Antibody Fv mutants against a YdgH/BhsA/McbA-like protein

Target sequence: MKSIKLLLAAMLVFTSIGQAFAIEEVQSSEGRVAIGSVSASGALTLDDLTAELGHKAQAAGASSFRVVSAGGRNTLNGVAELYK

Starting Fv, heavy chain (HC) and light chain (LC): VH: DVQLQESGPSLVKPSQTLSLTCSVTGDSISYVDWSWIRKFPGNRLEYMGYVDDDGNTNYNPSLKSRISITRDTSKNQYYLDLNSVTTEDTATYYCANGNLTYWGQGTLVTVSA VL: DIVLTQSPATLSVTPGNSVSLSCRASQSIGDNLHWYQQKSHESPRLLIKYKNERLSGIPSRFSGSGSGTDFTLSINSVETEDFGMYFCQQLSTTTWTFGGGTKLEIK

Predicted structure:
């Protein structure tokens, strides 16, 4: 219990400094205004690819992103569309 | 708002490097992807590749040995270099944003001896 | 590479009539299919995203349907401004490809 509270406190400090916890990944562009795309390469898992795309989307000033392309053999590459 | 314009030579000799510039206005190129596309005589479109916010690239495999896409964020420009061209590279070249919603007007490049 | 086959190559139509343009993918691409229009001496214009999401400013006579491997662009009551080339594009993989196009021309 004590170690869990310390971990939560550290995570809260991290998220408070970094603004919103995670940029929203969406599965539809309906009702959204696209502002461009970002891409990532060399990810080992789909979750890692999505996390990197989300980080780039946030840095670009997007409110949400949609993974629209993904592929690769040993590592994953992907593209996400960004929304206002 | 975002506008793209291609510039460069309209005539290139075989075996030379085709070099084009895309000038972007209305937004910074720093944070998102930017694309090159070409349209051959006969109306076939080919996606050539993109450059991302880190300067990393993803190229059409058919071009990978000959293509280079680079950028200069201080000029808000990005570039296409296509090496060792042949007459089969004659096409209209377009720059576009990463999700292909904004396109330049296109520039015809003829490869001829 | 994912091959997109568009048919017919040329479609002749009298203004006021409706048409359907076909795009078939060599493998399933889900809903990851865009439609573009290109008129003479113009750049391609994105009409429809992700199978059926019409962009703002695109007339409601344009609609998209299908999924997986078979996709259709429908134009109800074709107008003279609609003549030109139509291309489909897949973005399911990071190697994006276009169909060969359908030329829509006046009959």
């Amino acid at each position: 219990m004590k170690s869990i509270k310390l971990l939560l406190a550290a995570m809260l400090v991290f998220t408070s400094i970094g603004q919103a916890f995670a940029i929203e990944e969406v599965q539809s562009s309906e009702g959204r205004v696209a502002i461009g795309s970002v891409s990532a390469s060399g990810a080992l898992t789909l979750d890692d690819l999505t996390a990197e795309l989300g980080h780039k989307a946030q840095a670009a000033g997007a409110s949400s992103f949609r993974v629209v392309s993904a592929g690769g053999r040993n590592t994953l590459n992907g593209v996400a569309e960004l929304y206002k | 708002d975002v506008q793209l314009q291609e510039s460069g030579p309209s005539l290139v000799k075989p075996s030379q490097t085709l070099s084009l510039t895309c000038s972007v206005t209305g937004d910074s190129i720093s944070y998102v992807d930017w694309s090159w596309i070409r349209k051959f005589p006969g109306n076939r479109l080919e996606y050539m590749g993109y450059v991302d916010d880190d300067g990393n690239t993803n190229y059409n495999p058919s071009l990978k040995s000959r293509i280079s896409i680079t950028r200069d964020t201080s000029k808000n420009q990005y570039y296409l270099d296509l090496n060792s061209v042949t007459t089969e590279d004659t096409a209209t070249y377009y720059c576009a944003n990463g999700n292909l919603t904004y396109w330049g007007q296109g520039t015809l490049v003829t490869v001829s001896a | 590479d994912i091959v997109l086959t568009q048919s017919p190559a040329t479609l002749s139509v009298t203004p006021g009539n409706s048409v359907s343009l076909s795009c078939r993918a060599s493998q399933s691409i889900g809903d990851n299919l865009h439609w573009y229009q290109q008129k003479s001496h113009e750049s391609p214009r994105l009409l429809i995203k992700y199978k059926n999401e019409r962009l703002s400013g695109i007339p409601s006579r344009f609609s998209g349907s299908g999924s997986g491997t078979d996709f259709t662009l429908s134009i109800n009551s074709v107008e003279t401004e609609d003549f030109g080339m139509y291309f489909c594009q897949q973005l399911s993989t990071t190697t994006w490809t276009f169909g060969g196009g359908t030329k829509l021309e006046i009959k």

The target was a YdgH/BhsA/McbA-like domain-containing protein from Enterobacteriaceae. The site lay mainly on its strands, at Ile35 to Ser41, Arg66 to Gly71 and Asn77 to Tyr83, bordered by a helix bearing Lys56 and Ala60 and a loop around Ser29. Numbering runs sequentially along each chain, and residues without HC or LC belong to the target. All structures and binding outcomes here were computed, and none was measured. Each mutant was made from and compared with the template, the best design so far.

The opening mutant was HC D33S, in CDR-H1. HC Asp33 lay against Ser37, Val38 and Ser39 and hydrogen-bonded to both serines. Upon this change, the complex was predicted to form less readily. HC Ser33 kept only the backbone pairing with Ser37, although HC Asp52 picked up a bond to Ser39. Serine was probably too short to work along the strand.

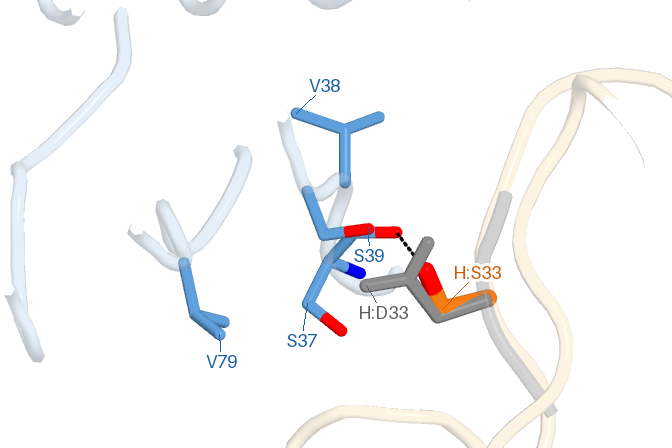
HC D33S beside Ser37, Val38 and Ser39, with the old side chain gray, the new one orange and target residues blue. In every panel, a dashed line is a polar contact in that particular model; only those that persist from model to model count as bonds in the text.

Next came HC N99K/LC S92N. HC Asn99, in CDR-H3, rested on Gly36 and hydrogen-bonded to Glu81, while LC Ser92, in CDR-L3, grazed Ser69 and Ala70. According to the structural model, the pair greatly decreased binding. No reliable bound arrangement emerged, and neither change could be blamed alone.

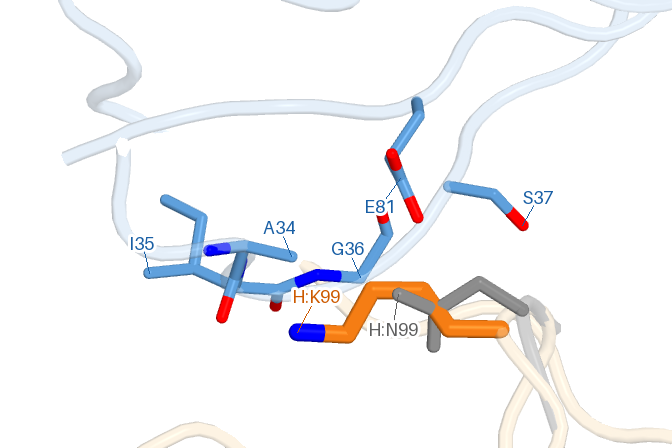
HC N99K near Gly36, Ser37 and Glu81, laid onto the earlier design's pose.

HC G98T added a side chain in CDR-H3, where glycine just brushed Ser37. Relative to the template, predicted binding deteriorated sharply, and the Fv found no convincing placement. The loop may have lacked room for a branched residue, or needed glycine's backbone freedom.

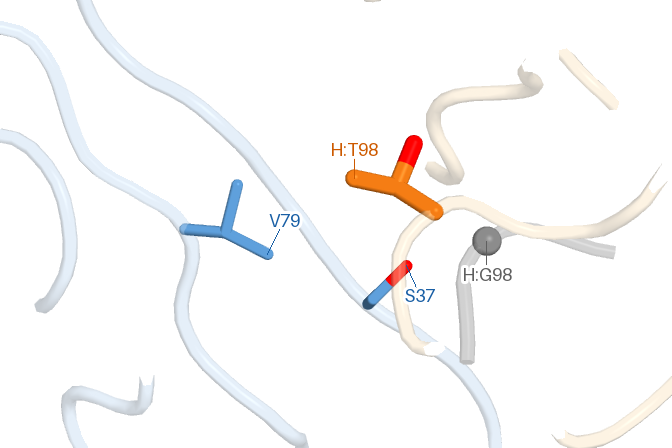
HC G98T with Ser37 and Val79.

HC Y50M replaced a CDR-H2 ring that lay across Ser39 and Val79. In the model, the change seemed to hurt badly. Methionine reached Val79 but not Ser39, and HC Asp53 stopped packing against Lys56, though HC Asp33 gained a bond to the Val38 backbone. A flexible chain was apparently a poor substitute for a broad, rigid ring.

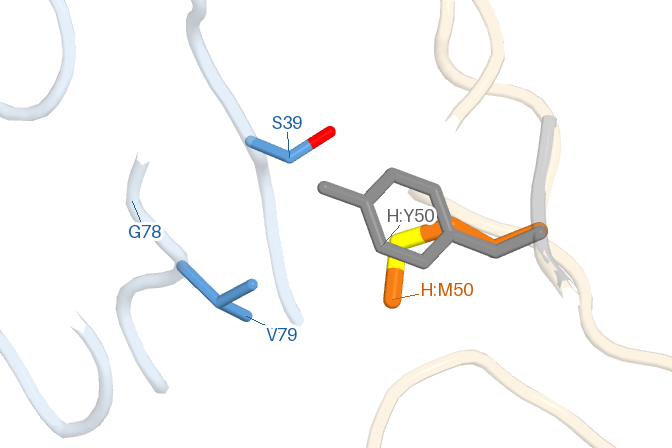
HC Y50M with Ser39, Gly78 and Val79.

LC T94V exchanged a hydroxyl for a methyl in CDR-L3, where threonine touched Ala70 and Asn77. One would expect this mutant to bind about as tightly as the template, which was retained. Valine held no lasting contact, while LC Glu53 gained a bond to the Glu30 backbone. The threonine contacts were perhaps minor, or their loss was offset.

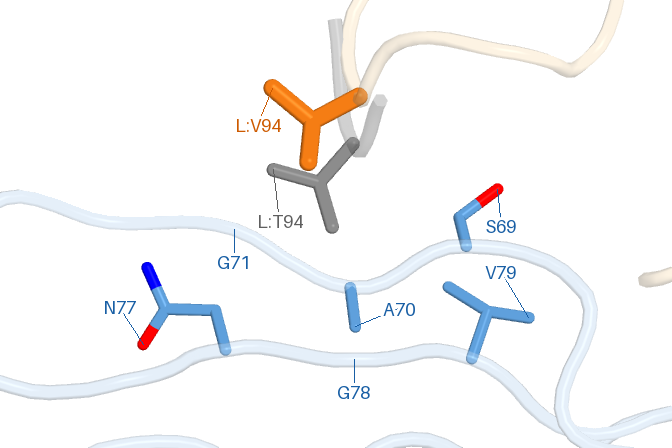
LC T94V with Ser69, Ala70 and Asn77.

LC L91R altered a CDR-L3 leucine that sat against Val68 and bonded through its backbone to Ser69. It was flagged as probably far looser than the template in the prediction. Arginine scarcely reached Ser69, and contacts were lost between HC Tyr50 and Val79, LC Tyr50 and Glu81, and LC Thr94 and Asn77. A long, charged residue beside hydrophobic Val68 likely unsettled both chains.

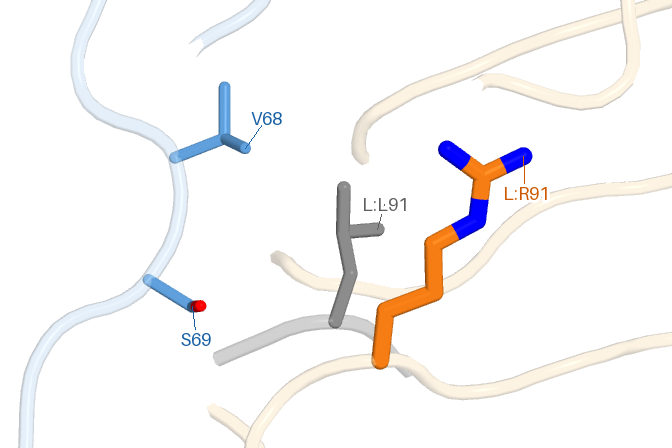
LC L91R with Val68 and Ser69.

LC S92V changed the serine that skimmed Ser69 and Ala70. With valine there, the modelled complex formed less readily. The new residue had no stable contact, and LC Leu91 left Val68. HC Tyr50 lost Val79 and LC Tyr50 lost its Glu81 bond, although HC Tyr31 reached Ala59. Branching close to the backbone may have shifted the loop.

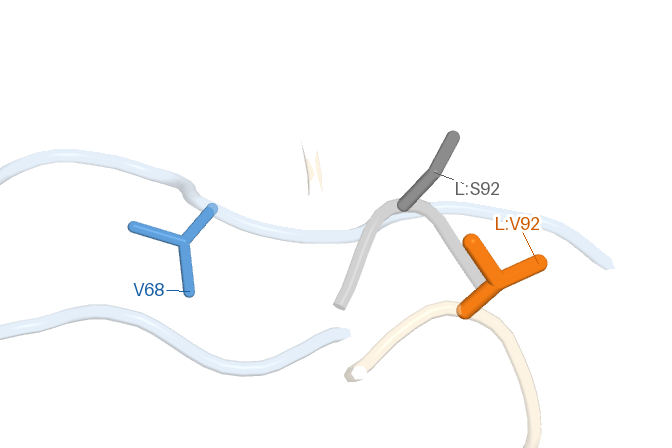
LC S92V with Val68.

HC D33N/N56K combined an amide at the aspartate lying along Ser37 to Ser39 with a lysine at a CDR-H2 position that had no regular target contact. According to the model, this increased binding, and the mutant became the template. HC Asn33 kept the backbone pairing with Ser37, packing on Ser37 and Val38, and hydrogen bonds to Ser39. HC Lys56 only grazed Ser41, and HC Asp52 gained a bond to Ser39. A neutral amide may suit this uncharged strand, but the credit could not be divided between the changes.

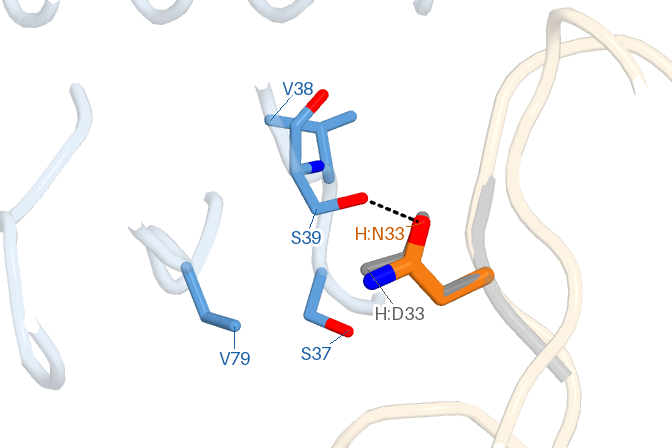
HC D33N with Ser37, Val38 and Ser39.

LC L91G removed the side chain resting on Val68. Predicted binding persisted roughly unchanged, so leucine stayed. Glycine kept the backbone bond to Ser69, and LC Asn32 bonded to the Val68 backbone, while the salt bridge from LC Lys49 to Glu81 disappeared. Taken with the arginine result, this suggested that the backbone bond mattered more than the leucine side chain.

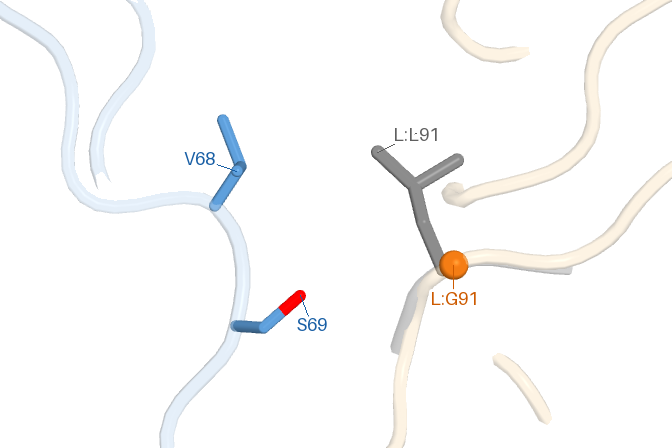
LC L91G with Val68 and Ser69.

HC G98I put a hydrophobic side chain on the glycine at the edge of Ser37. The change seemed very damaging in the prediction, which gave no dependable complex. Polar threonine and nonpolar isoleucine had fared alike, pointing to bulk or branching as the likely problem.

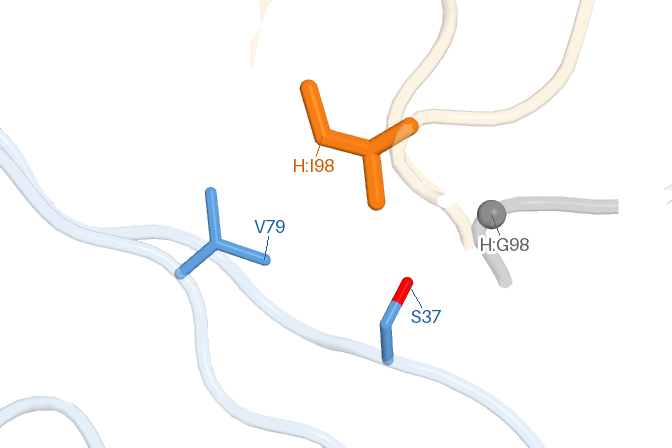
HC G98I with Ser37 and Val79.

HC N33R lengthened and charged the residue that followed Ser37 to Ser39. One would expect this mutant to bind far more weakly than the template. The model settled on no clear binding mode, plausibly because arginine could not fit where the two backbones paired.

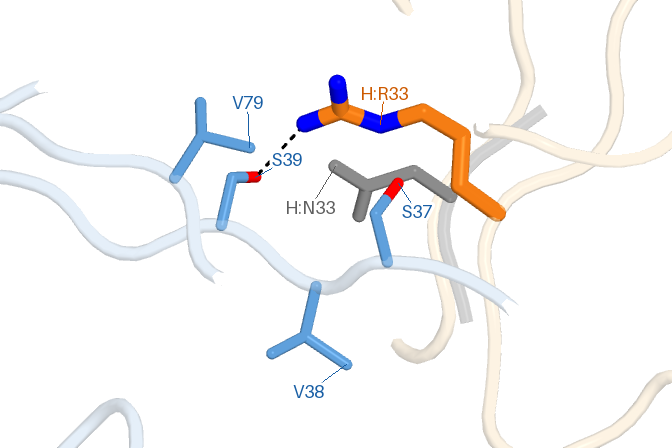
HC N33R with Ser37, Val38 and Ser39.

HC N33V made the same strand-facing, hydrogen-bonding residue nonpolar. This was flagged as probably much looser in the model. Valine kept the backbone pairing and packed along Ser37 to Ser39, but made no bonds to Ser39. HC Val32 closed on Ser37, while HC Asn99 left Gly36 and LC Lys49 lost Glu81. Packing alone apparently could not replace a polar group of the right reach.

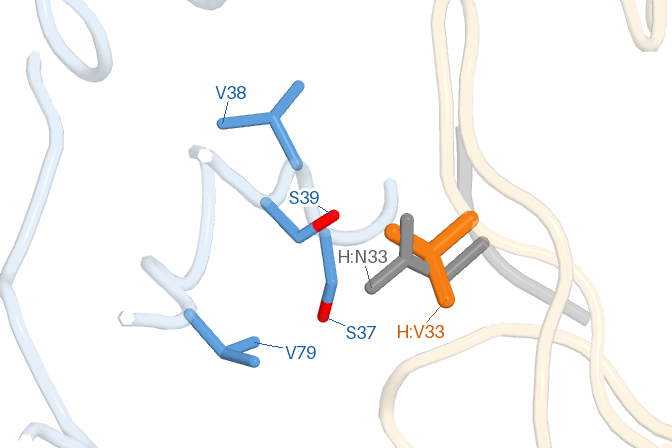
HC N33V with Ser37, Val38 and Ser39.

HC D52Y replaced a CDR-H2 aspartate that bonded to Ser39 and formed a salt bridge with Lys56. Upon this change, the complex was predicted to form far less readily, and no trustworthy structure resulted. Lost charge pairing, the bulk of the ring, or both could have been responsible.

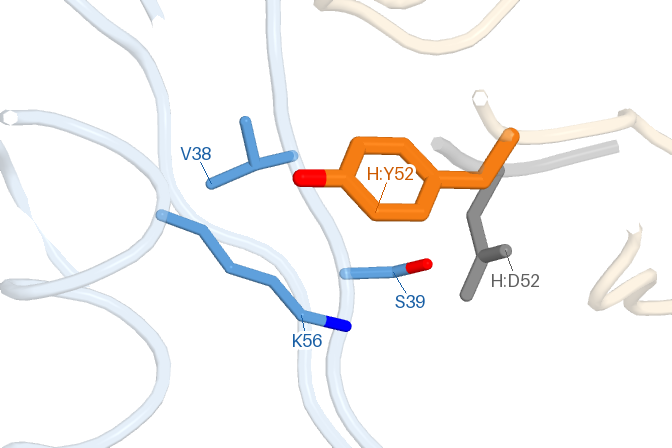
HC D52Y with Val38, Ser39 and Lys56.

In HC V32P/LC T94M, the CDR-H1 valine had lightly touched Ser37, Val38, Ala60 and Leu82. The threonine, in this template, only skirted Ser69 to Gly71, Asn77 and Gly78. According to the model, binding fell steeply, with no well-defined complex. Proline might have distorted the backbone next to HC Asn33, but methionine's share was unknown.

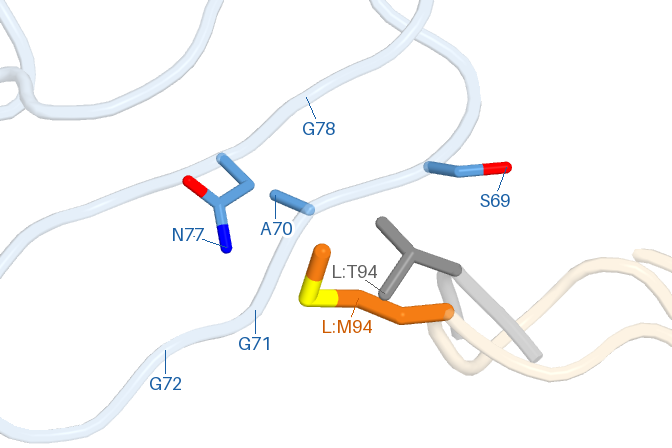
LC T94M near Ser69, Ala70 and Asn77, laid onto the earlier design's pose.

HC V32L enlarged that same valine, loosely surrounded by Ser37, Val38, Ala60 and Leu82. Relative to the template, predicted binding improved, and leucine was carried forward. It added a light touch on Ile35, and HC Asn99 packed against Glu81. Leucine may have filled this largely nonpolar space better, though such faint contacts did not fully explain the gain.

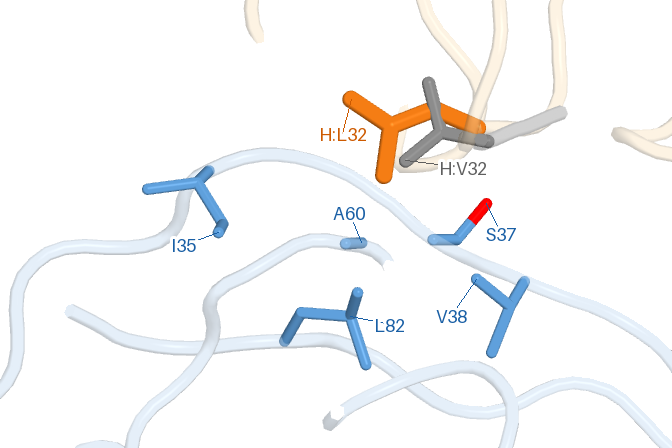
HC V32L with Ile35, Ser37, Val38, Ala60 and Leu82.

LC N32R changed a CDR-L1 asparagine in marginal contact with Val68. In the model, the change seemed to help, and it joined the template. Arginine lay against Val68 and hydrogen-bonded to the backbone of Val67 and Val68. LC Asp31 took over the Arg66 salt bridge from LC Glu53, and LC Thr94 packed on Ser69. HC Asn99 traded its Glu81 packing for a backbone bond to Ser37. Reaching the strand's backbone probably outweighed the like charge of nearby Arg66.

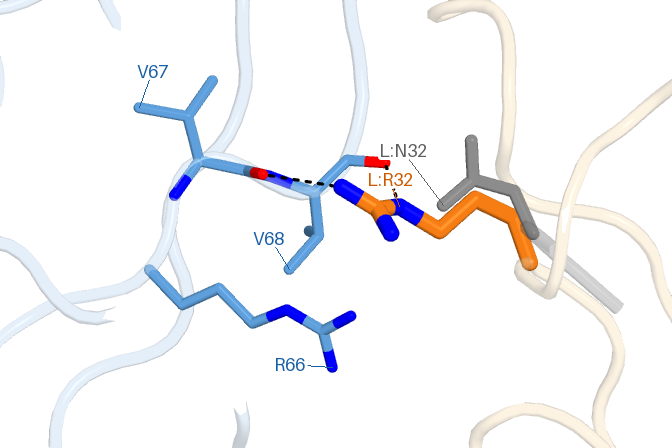
LC N32R with Arg66, Val67 and Val68.

HC N99L replaced the asparagine that touched Gly36 and bonded to Ser37 and Glu81. One would expect this mutant to bind about as tightly as the template, so asparagine remained. Leucine packed against Ser37, Val68 and Glu81, and HC Leu32 reached Gly36, while LC Glu53 lost its Glu30 bond. New packing apparently balanced the lost hydrogen bonds.

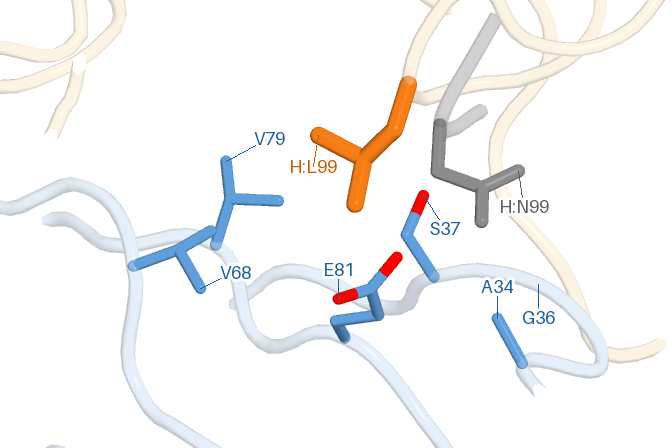
HC N99L with Gly36, Ser37, Val68 and Glu81.

HC Y50F removed the hydroxyl from the ring covering Ser39 and Val79. It was flagged as probably indistinguishable from the template in predicted binding, and tyrosine was kept. Phenylalanine held both contacts. HC Asn33 and HC Gly98 gained bonds to Ser37 as HC Asn99 lost its own. Set beside methionine, this implied that the ring mattered and the hydroxyl did not.

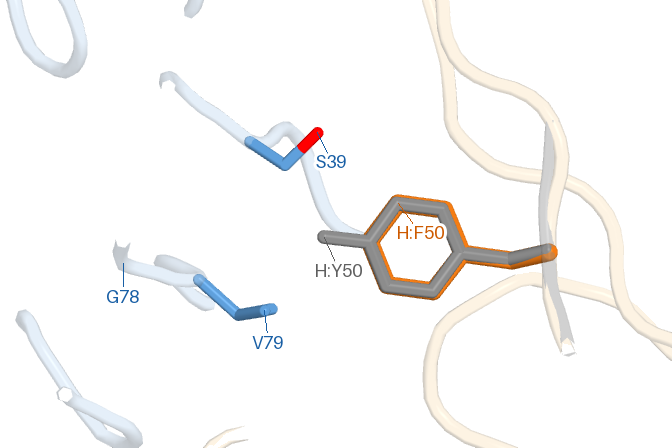
HC Y50F with Ser39, Gly78 and Val79.

The best design overall carried HC V32L/D33N/N56K and LC N32R. It was predicted to bind far better than the starting Fv, with a confidently modelled interface.

Final sequence: VH: DVQLQESGPSLVKPSQTLSLTCSVTGDSISYLNWSWIRKFPGNRLEYMGYVDDDGKTNYNPSLKSRISITRDTSKNQYYLDLNSVTTEDTATYYCANGNLTYWGQGTLVTVSA VL: DIVLTQSPATLSVTPGNSVSLSCRASQSIGDRLHWYQQKSHESPRLLIKYKNERLSGIPSRFSGSGSGTDFTLSINSVETEDFGMYFCQQLSTTTWTFGGGTKLEIK

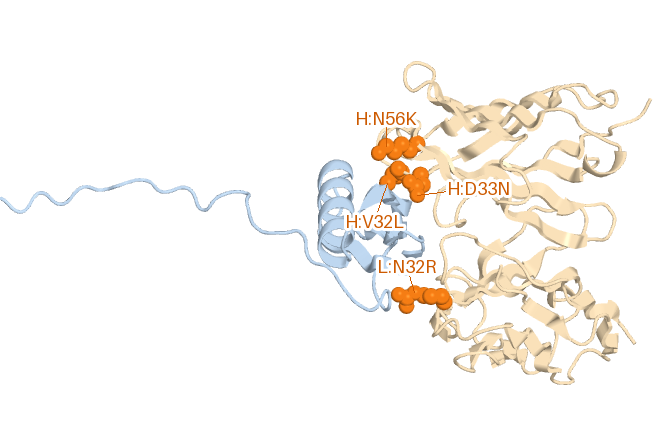
The final complex, with the target pale blue, the binder pale orange and side chains that differ from the start as orange spheres.

The predictions favored a binder that hydrogen-bonded along the target's strands. At Ser37 to Ser39, this meant a compact polar residue at HC 33, with asparagine in the best design, leucine beside it at HC 32 and glycine at HC 98. Ser39 and Val79 favored an aromatic ring at HC 50, and the target's Lys56 was met by aspartates at HC 52 to 54. Val67 to Ser69 suited arginine at LC 32 and a backbone bond from LC 91. LC Asp31 paired with Arg66, LC Lys49 and LC Tyr50 with Glu81, and LC Trp96 with Ser69 and Val79, although these binder positions were never varied.

The models tolerated leucine at HC 99, glycine at LC 91 and valine at LC 94. They disfavored branched residues at HC 98, serine, valine or arginine at HC 33, methionine at HC 50, tyrosine at HC 52, arginine at LC 91 and valine at LC 92.